Researcher: The target is the bacterial ribonuclease VapC: MNVVDTSGWLAYFAGEPNAKHFAPALQTPQELVVPTVTLYEVFKVVLRESSESAALQAVAAMQKGTVVDLSPKLALAASKLSLQHALPMADAIILATAQAFEATLWTQDAHFKGLDGVKYVVKK

The starting binder is a nanobody, numbered sequentially along its chain: QVQLQESGGGLVQAGGSLRLSCAASGSTLSDHWMGWYRQAPGKQRELLASIASIDFIFYADSVKDRFTISRDNAKNTVYLQINSLKPEDTAVYYCNSIRFLPGGGALDYWGQGTQVTVSS

Backbone model:
Amino acid sequence: MNVVDTSGWLAYFAGEPNAKHFAPALQTPQELVVPTVTLYEVFKVVLRESSESAALQAVAAMQKGTVVDLSPKLALAASKLSLQHALPMADAIILATAQAFEATLWTQDAHFKGLDGVKYVVKK
Amino acid sequence: QVQLQESGGGLVQAGGSLRLSCAASGSTLSDHWMGWYRQAPGKQRELLASIASIDFIFYADSVKDRFTISRDNAKNTVYLQINSLKPEDTAVYYCNSIRFLPGGGALDYWGQGTQVTVSS
Repeated sequence: MNVVDTSGWLAYFAGEPNAKHFAPALQTPQELVVPTVTLYEVFKVVLRESSESAALQAVAAMQKGTVVDLSPKLALAASKLSLQHALPMADAIILATAQAFEATLWTQDAHFKGLDGVKYVVKK
Repeated sequence: QVQLQESGGGLVQAGGSLRLSCAASGSTLSDHWMGWYRQAPGKQRELLASIASIDFIFYADSVKDRFTISRDNAKNTVYLQINSLKPEDTAVYYCNSIRFLPGGGALDYWGQGTQVTVSS
């Protein structure tokens, strides 16, 4: 199972240098878990930087994976991870979701560097 | 610059089918995301289907199982097969092309639209 954070999705959409590192997880949608907060973040960034049509198509593509909402159980787990690792709220929710599914978290966000179950690449 | 031209619309009886085409000129669409939208009078434009690659095809719930998007890269053309048409499918159908850019932003192109009218 795989989770890709917002940074990985945006790198993949734009064909950034690290896109090839995220491609294996994104090209296996049956094993892909998508936290709803990642839909929010991608939609917001693309809406701000481009257009509603681009934002709609971005989140449409993300729905090829299994979308997972923030449950009470995940919210509590995310709160503990946020304090434990000094993570912003969205990052903590994404990590908690990945851990609940025993998924690998793929990211280029340095907040996740060195954490268990995370595949981190330096943004180039 | 990319220019998009839709075709294949028209008047059709309920239960009928049409094949819409979106031909692109100017640049190749191989790294573009293609979408089909529609807008009925007095309604907002809605996304119906999109294709980024063979693995990333999306359909809106309202048209799922009735509509099929496909791409022919050799002809630089995207198609929308629209089956089992209902009067509520009456709208102008638009083709859209998106290219996401490294560092942020996207290039966003629209066709002029093709009218689909479904009679009962």

Modeller: All structures and binding effects here are model predictions, not experimental findings.

Researcher: Does changing leucine 101 to phenylalanine and glycine 103 to arginine, in the binder's CDR3, tighten binding?

Modeller: No, predicted binding is essentially unchanged. Phe101, like leucine, only grazes target Ala14, and Arg103 brushes target Glu16, Val45 and Glu49 without forming a salt bridge. The starting binder remains the working design.

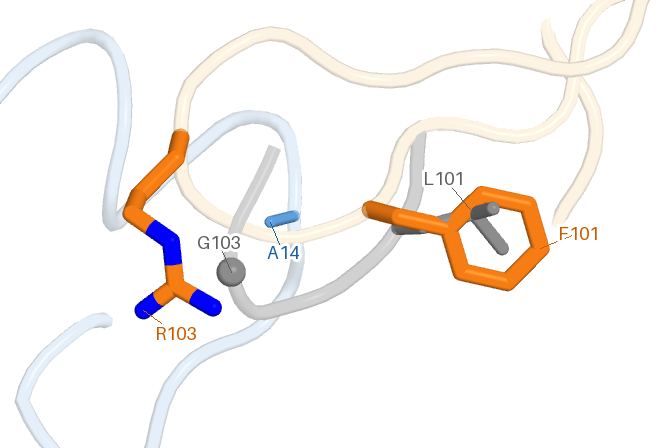
Leucine 101 to phenylalanine and glycine 103 to arginine near target Ala14, with the old binder overlaid on the new pose, old side chains gray, new ones orange and target residues blue. Dashes in these pictures mark polar contacts in a single prediction; the text follows the consensus of the predictions, so the two can differ.

Researcher: What does glycine 35 to leucine, in CDR1, do?

Modeller: It sharply erodes predicted binding. Gly35 lies just against target Gln57, and the mutant has no reliable docking position, which suggests too little room for leucine.

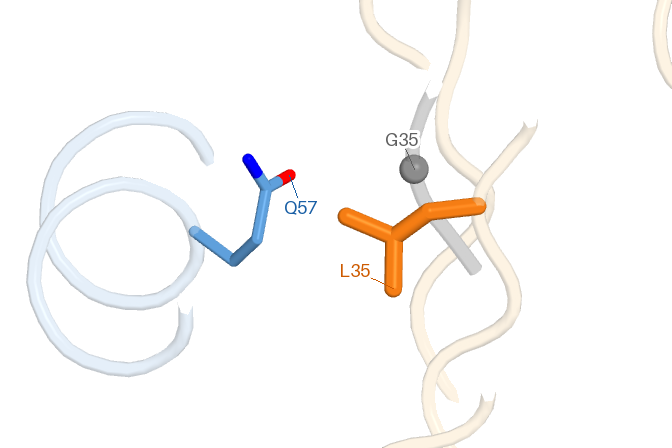
Glycine 35 to leucine near target Gln57.

Researcher: True or false: glycine 105 to arginine, in CDR3, changes binding very little.

Modeller: False; predicted binding improves, and this becomes the working design. Both residues only skim target Glu49 and Ser50, so contacts don't explain the gain, though arginine may be attracted to the glutamate's charge.

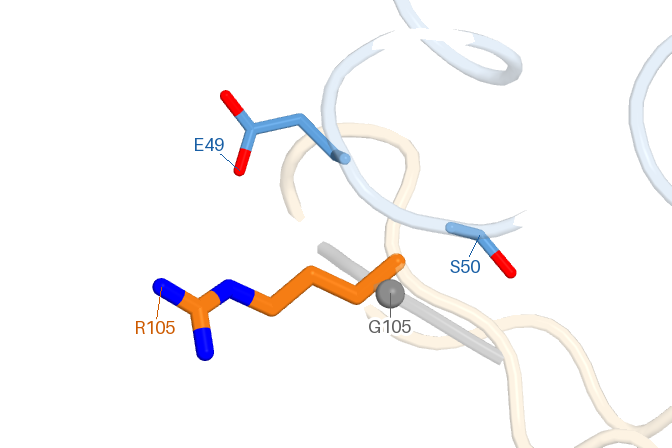
Glycine 105 to arginine near target Glu49 and Ser50.

Researcher: Would asparagine 96 to proline with glycine 104 to aspartate, both in CDR3, strengthen the grip?

Modeller: No, the modelled grip is far weaker. Proline loses Asn96's hydrogen bond to target Gln57. Where glycine made light contact, Asp104 presses against target Val45 and Glu49, bringing like charges together. Either edit could be responsible.

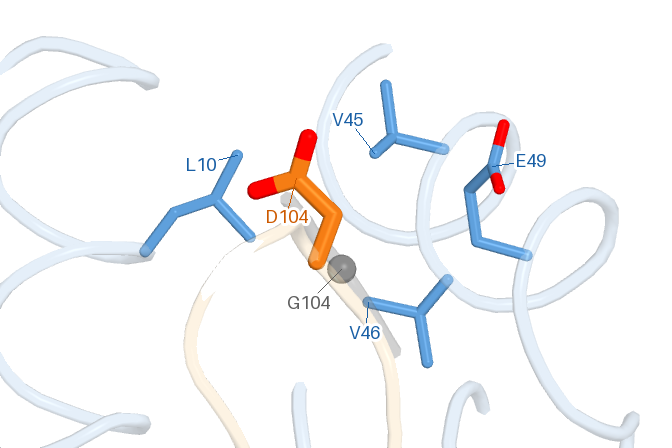
Glycine 104 to aspartate near target Leu10, Val45, Val46 and Glu49.

Researcher: Do aspartate 55 to methionine and phenylalanine 56 to leucine, in CDR2, weaken the interaction?

Modeller: Yes, it is predicted to weaken. Phe56 rests against target Tyr12, Ala61 and Lys64, whereas leucine only grazes Tyr12. Met55 also loses aspartate's light contact with target Gln27 and Lys64, so both edits may contribute.

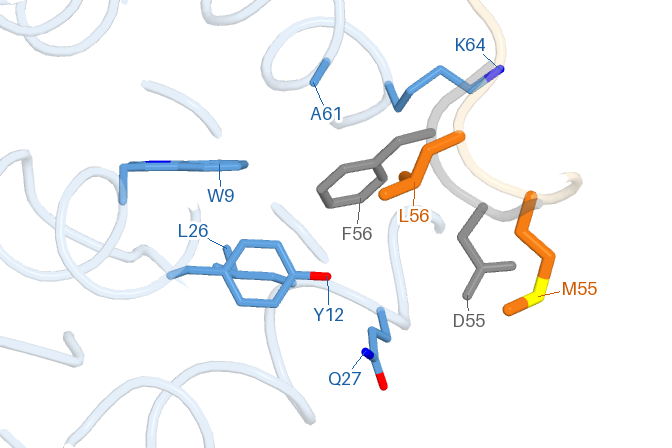
Aspartate 55 to methionine and phenylalanine 56 to leucine near target Tyr12, Gln27, Ala61 and Lys64.

Researcher: Does glycine 35 to threonine with phenylalanine 56 to leucine give tighter binding?

Modeller: No, predicted binding is much weaker. Thr35 gains a hydrogen bond to target Gln57, but Leu56 keeps only target Lys64 of the ring's partners. The binder's framework also loses contacts, Tyr37 with target Ser53 and Leu47 with target Leu56. One new bond apparently cannot offset that.

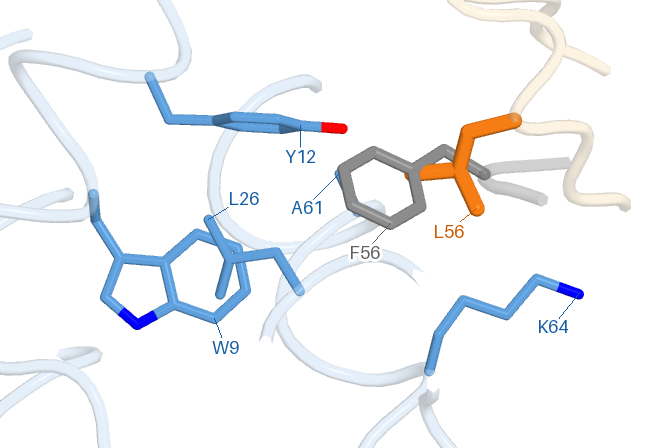
Phenylalanine 56 to leucine near target Tyr12, Ala61 and Lys64.

Researcher: How does alanine 106 to glutamate, in CDR3, affect binding?

Modeller: Predicted binding falls steeply, with no dependable pose. Ala106 sits lightly against target Ser50 and Ala54, where a long, charged side chain may be hard to accommodate.

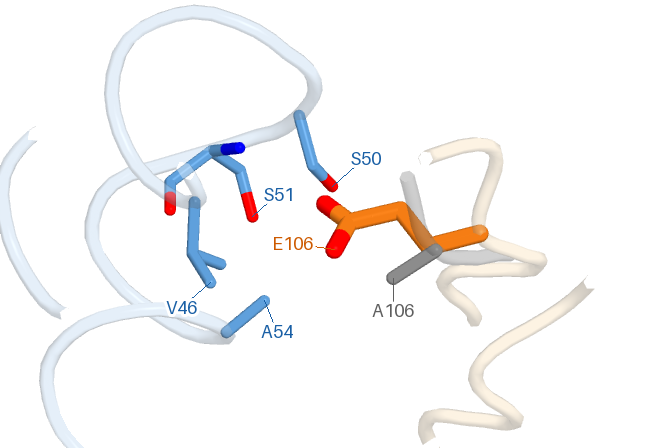
Alanine 106 to glutamate, overlaid on the earlier pose, near target Val46, Ser50, Ser51 and Ala54.

Researcher: True or false: asparagine 96 to aspartate makes little difference.

Modeller: True, as modelled. The similarly shaped aspartate can also accept a hydrogen bond, and it keeps the one to target Gln57. The working design retains asparagine.

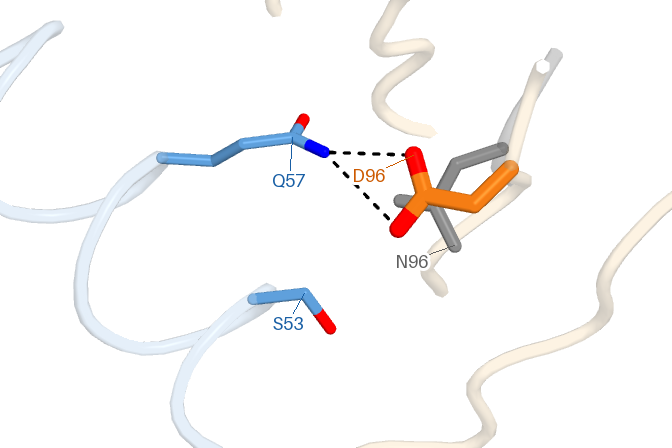
Asparagine 96 to aspartate near target Ser53 and Gln57.

Researcher: Would phenylalanine 58 to leucine, in CDR2, with isoleucine 98 to proline, in CDR3, firm up the grip?

Modeller: No, the predicted grip is far weaker and the pose uncertain. Phe58 normally covers target Ala60, and Ile98 meets target Ala54 and Gln57. Leucine offers less surface and proline may distort the backbone, but their effects can't be separated.

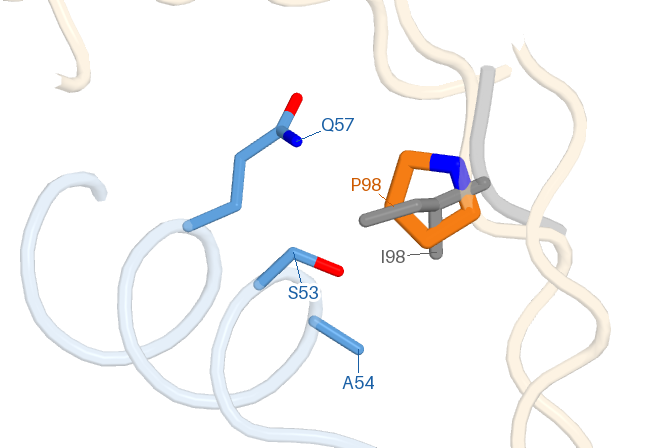
Isoleucine 98 to proline near target Ser53, Ala54 and Gln57.

Researcher: Do phenylalanine 58 to tyrosine and proline 102 to arginine, in CDR3, loosen the interaction?

Modeller: No, it is predicted to be essentially unaffected. Tyr58 still covers target Ala60. Arg102 gives up proline's packing on target Ala14 but gains a salt bridge with target Glu16 and a hydrogen bond to the backbone of target Lys124. Neither edit is kept from this mutant.

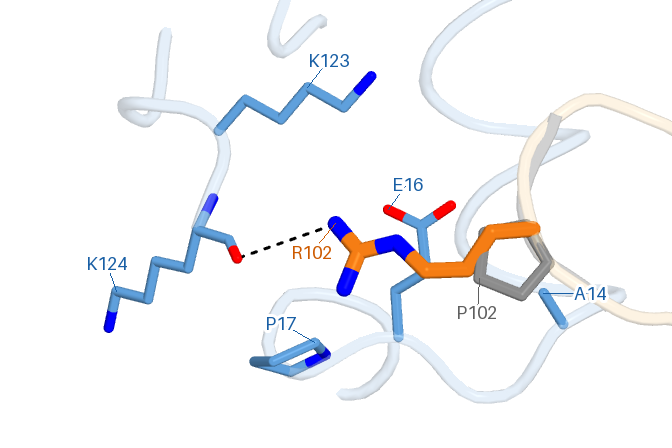
Proline 102 to arginine near target Ala14, Glu16 and Lys124.

Researcher: Is binding tighter with leucine 101 to isoleucine and glycine 104 to arginine?

Modeller: No, it is computed to be far weaker. Ile101 still grazes target Ala14, but Arg104 makes no lasting contact. Binder Arg105 settles onto target Glu49 and Ser50, while binder Phe100 leaves target Ala58. Both mutants replacing Gly104 fare badly, hinting that the loop needs glycine's size or flexibility, though each carries a second edit.

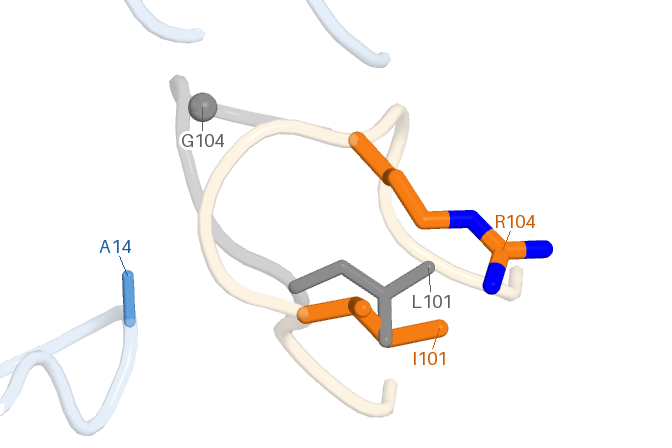
Leucine 101 to isoleucine and glycine 104 to arginine near target Ala14, with the old binder overlaid on the new pose.

Researcher: What is the effect of glycine 35 to alanine?

Modeller: It leaves predicted binding as is, so glycine stays. Ala35 packs against target Gln57, while binder Leu47 loses that contact. There seems to be room for a methyl group but little more.

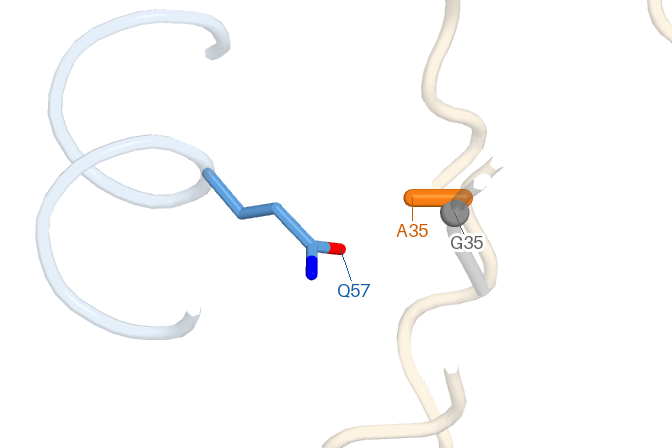
Glycine 35 to alanine near target Gln57.

Researcher: True or false: tryptophan 33 to leucine, in CDR1, with asparagine 96 to histidine changes little.

Modeller: False; predicted binding deteriorates greatly. Trp33 spans target Phe13, Gln57 and Ala61, but leucine reaches only Gln57. His96 keeps the Gln57 hydrogen bond and packs against target Ser53, while binder Tyr37 loses its own Gln57 bond and Ser53 packing. Lost aromatic surface and crowding are both plausible causes.

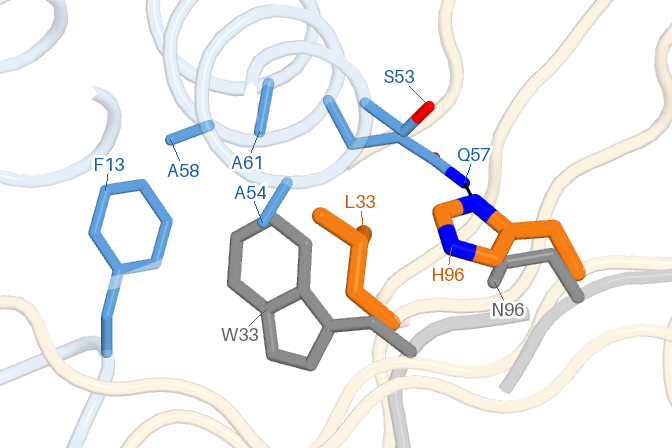
Tryptophan 33 to leucine and asparagine 96 to histidine near target Phe13, Ser53, Gln57 and Ala61.

Researcher: Would tryptophan 33 to phenylalanine with proline 102 to arginine strengthen the grip?

Modeller: Yes, it strengthens predicted binding, and both edits enter the working design. Phe33 keeps a ring against target Phe13 and Gln57, though it loses Ala61, and Arg102 again engages target Glu16 and Lys124. Arg102 brought no net gain alongside Tyr58, so Phe33 may matter, but neither edit appears alone.

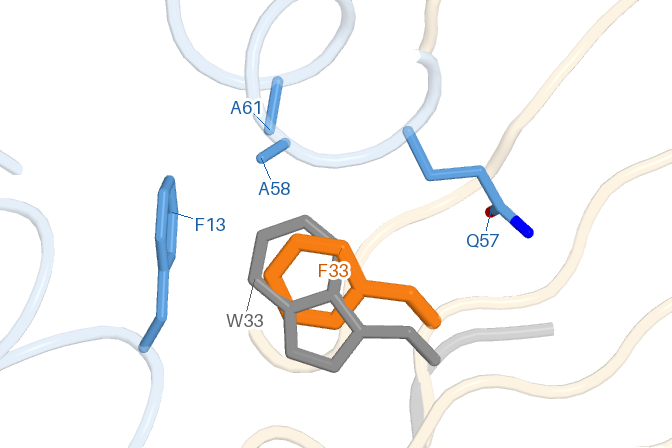
Tryptophan 33 to phenylalanine near target Phe13, Gln57 and Ala61.

Researcher: Do arginine 102 to tyrosine and alanine 106 to threonine weaken the interaction?

Modeller: Yes, the modelled interaction weakens. Tyr102 lies against target Ala14 and Glu16 but loses the salt bridge and backbone bond. Thr106 gains packing and a hydrogen bond at target Ser50, yet binder Phe100 leaves target Ala54 and binder Asp108 loses its bond to target Ser53. The missing charge or a shifted loop could explain the decline.

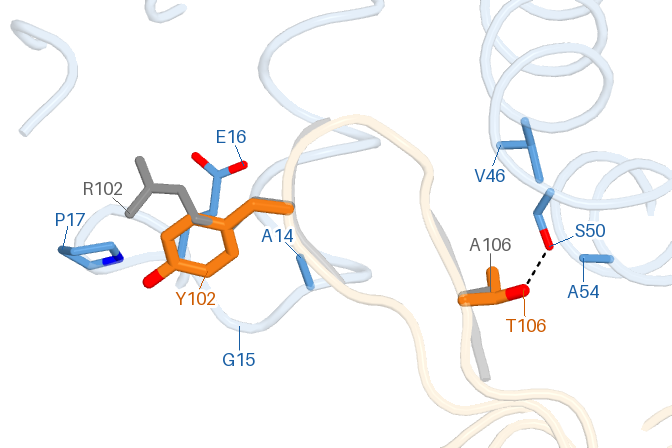
Arginine 102 to tyrosine and alanine 106 to threonine near target Ala14, Glu16, Ser50 and Ala54.

Researcher: Does isoleucine 54 to aspartate, in CDR2, with isoleucine 98 to valine tighten binding?

Modeller: Yes, predicted binding is tighter, and both are kept. Ile54 makes no lasting contact, whereas Asp54 forms a hydrogen bond with target Tyr12 and a salt bridge with target Lys64. Val98 preserves the packing on target Ala54. The new polar contacts are the likelier cause, though the edits come together.

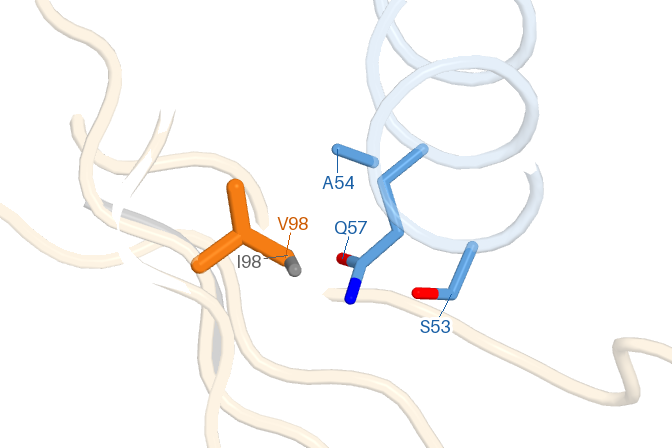
Isoleucine 98 to valine near target Ser53, Ala54 and Gln57.

Researcher: Which design is best overall?

Modeller: The one carrying Phe33, Asp54, Val98, Arg102 and Arg105, which has a confidently modelled interface and is predicted to bind far better than the start.

Its sequence is: QVQLQESGGGLVQAGGSLRLSCAASGSTLSDHFMGWYRQAPGKQRELLASIASDDFIFYADSVKDRFTISRDNAKNTVYLQINSLKPEDTAVYYCNSVRFLRGGRALDYWGQGTQVTVSS

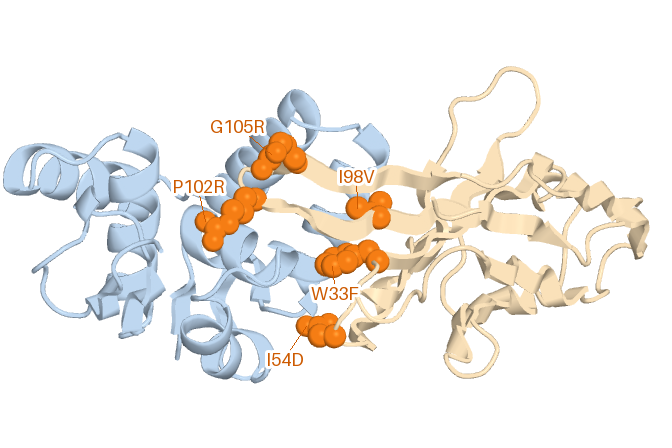
The final complex, with the target pale blue, the binder pale orange and side chains that differ from the start as orange spheres.

Researcher: What does this target want from a binder?

Modeller: The predictions favor aromatic rings on its helical face: binder Phe33 against target Phe13, Gln57 and Ala61, Phe56 against Ala61, Gln63 and Lys64, Phe58 against Ala60, and Phe100 against Phe13, Val46, Ala54 and Ala58. Smaller hydrophobic side chains fill in, with binder Val98 on target Ala54 and binder Leu47 on target Leu56.

They also favor matched polar partners: binder Asp54 with target Tyr12 and Lys64, Arg102 with Glu16, Asn96 or aspartate with Gln57, and Asp108 with Ser51 and Ser53. Framework Tyr37 and Trp110 also hold target Ser53. Arginine at binder position 105 helps without a firm contact.

The predictions argue against anything larger than alanine at binder position 35, and against glutamate at 106. Less certainly, because these edits come in pairs, they disfavor replacing Gly104, placing proline at 96 or 98, and trading the rings at 33, 56 or 58 for leucine.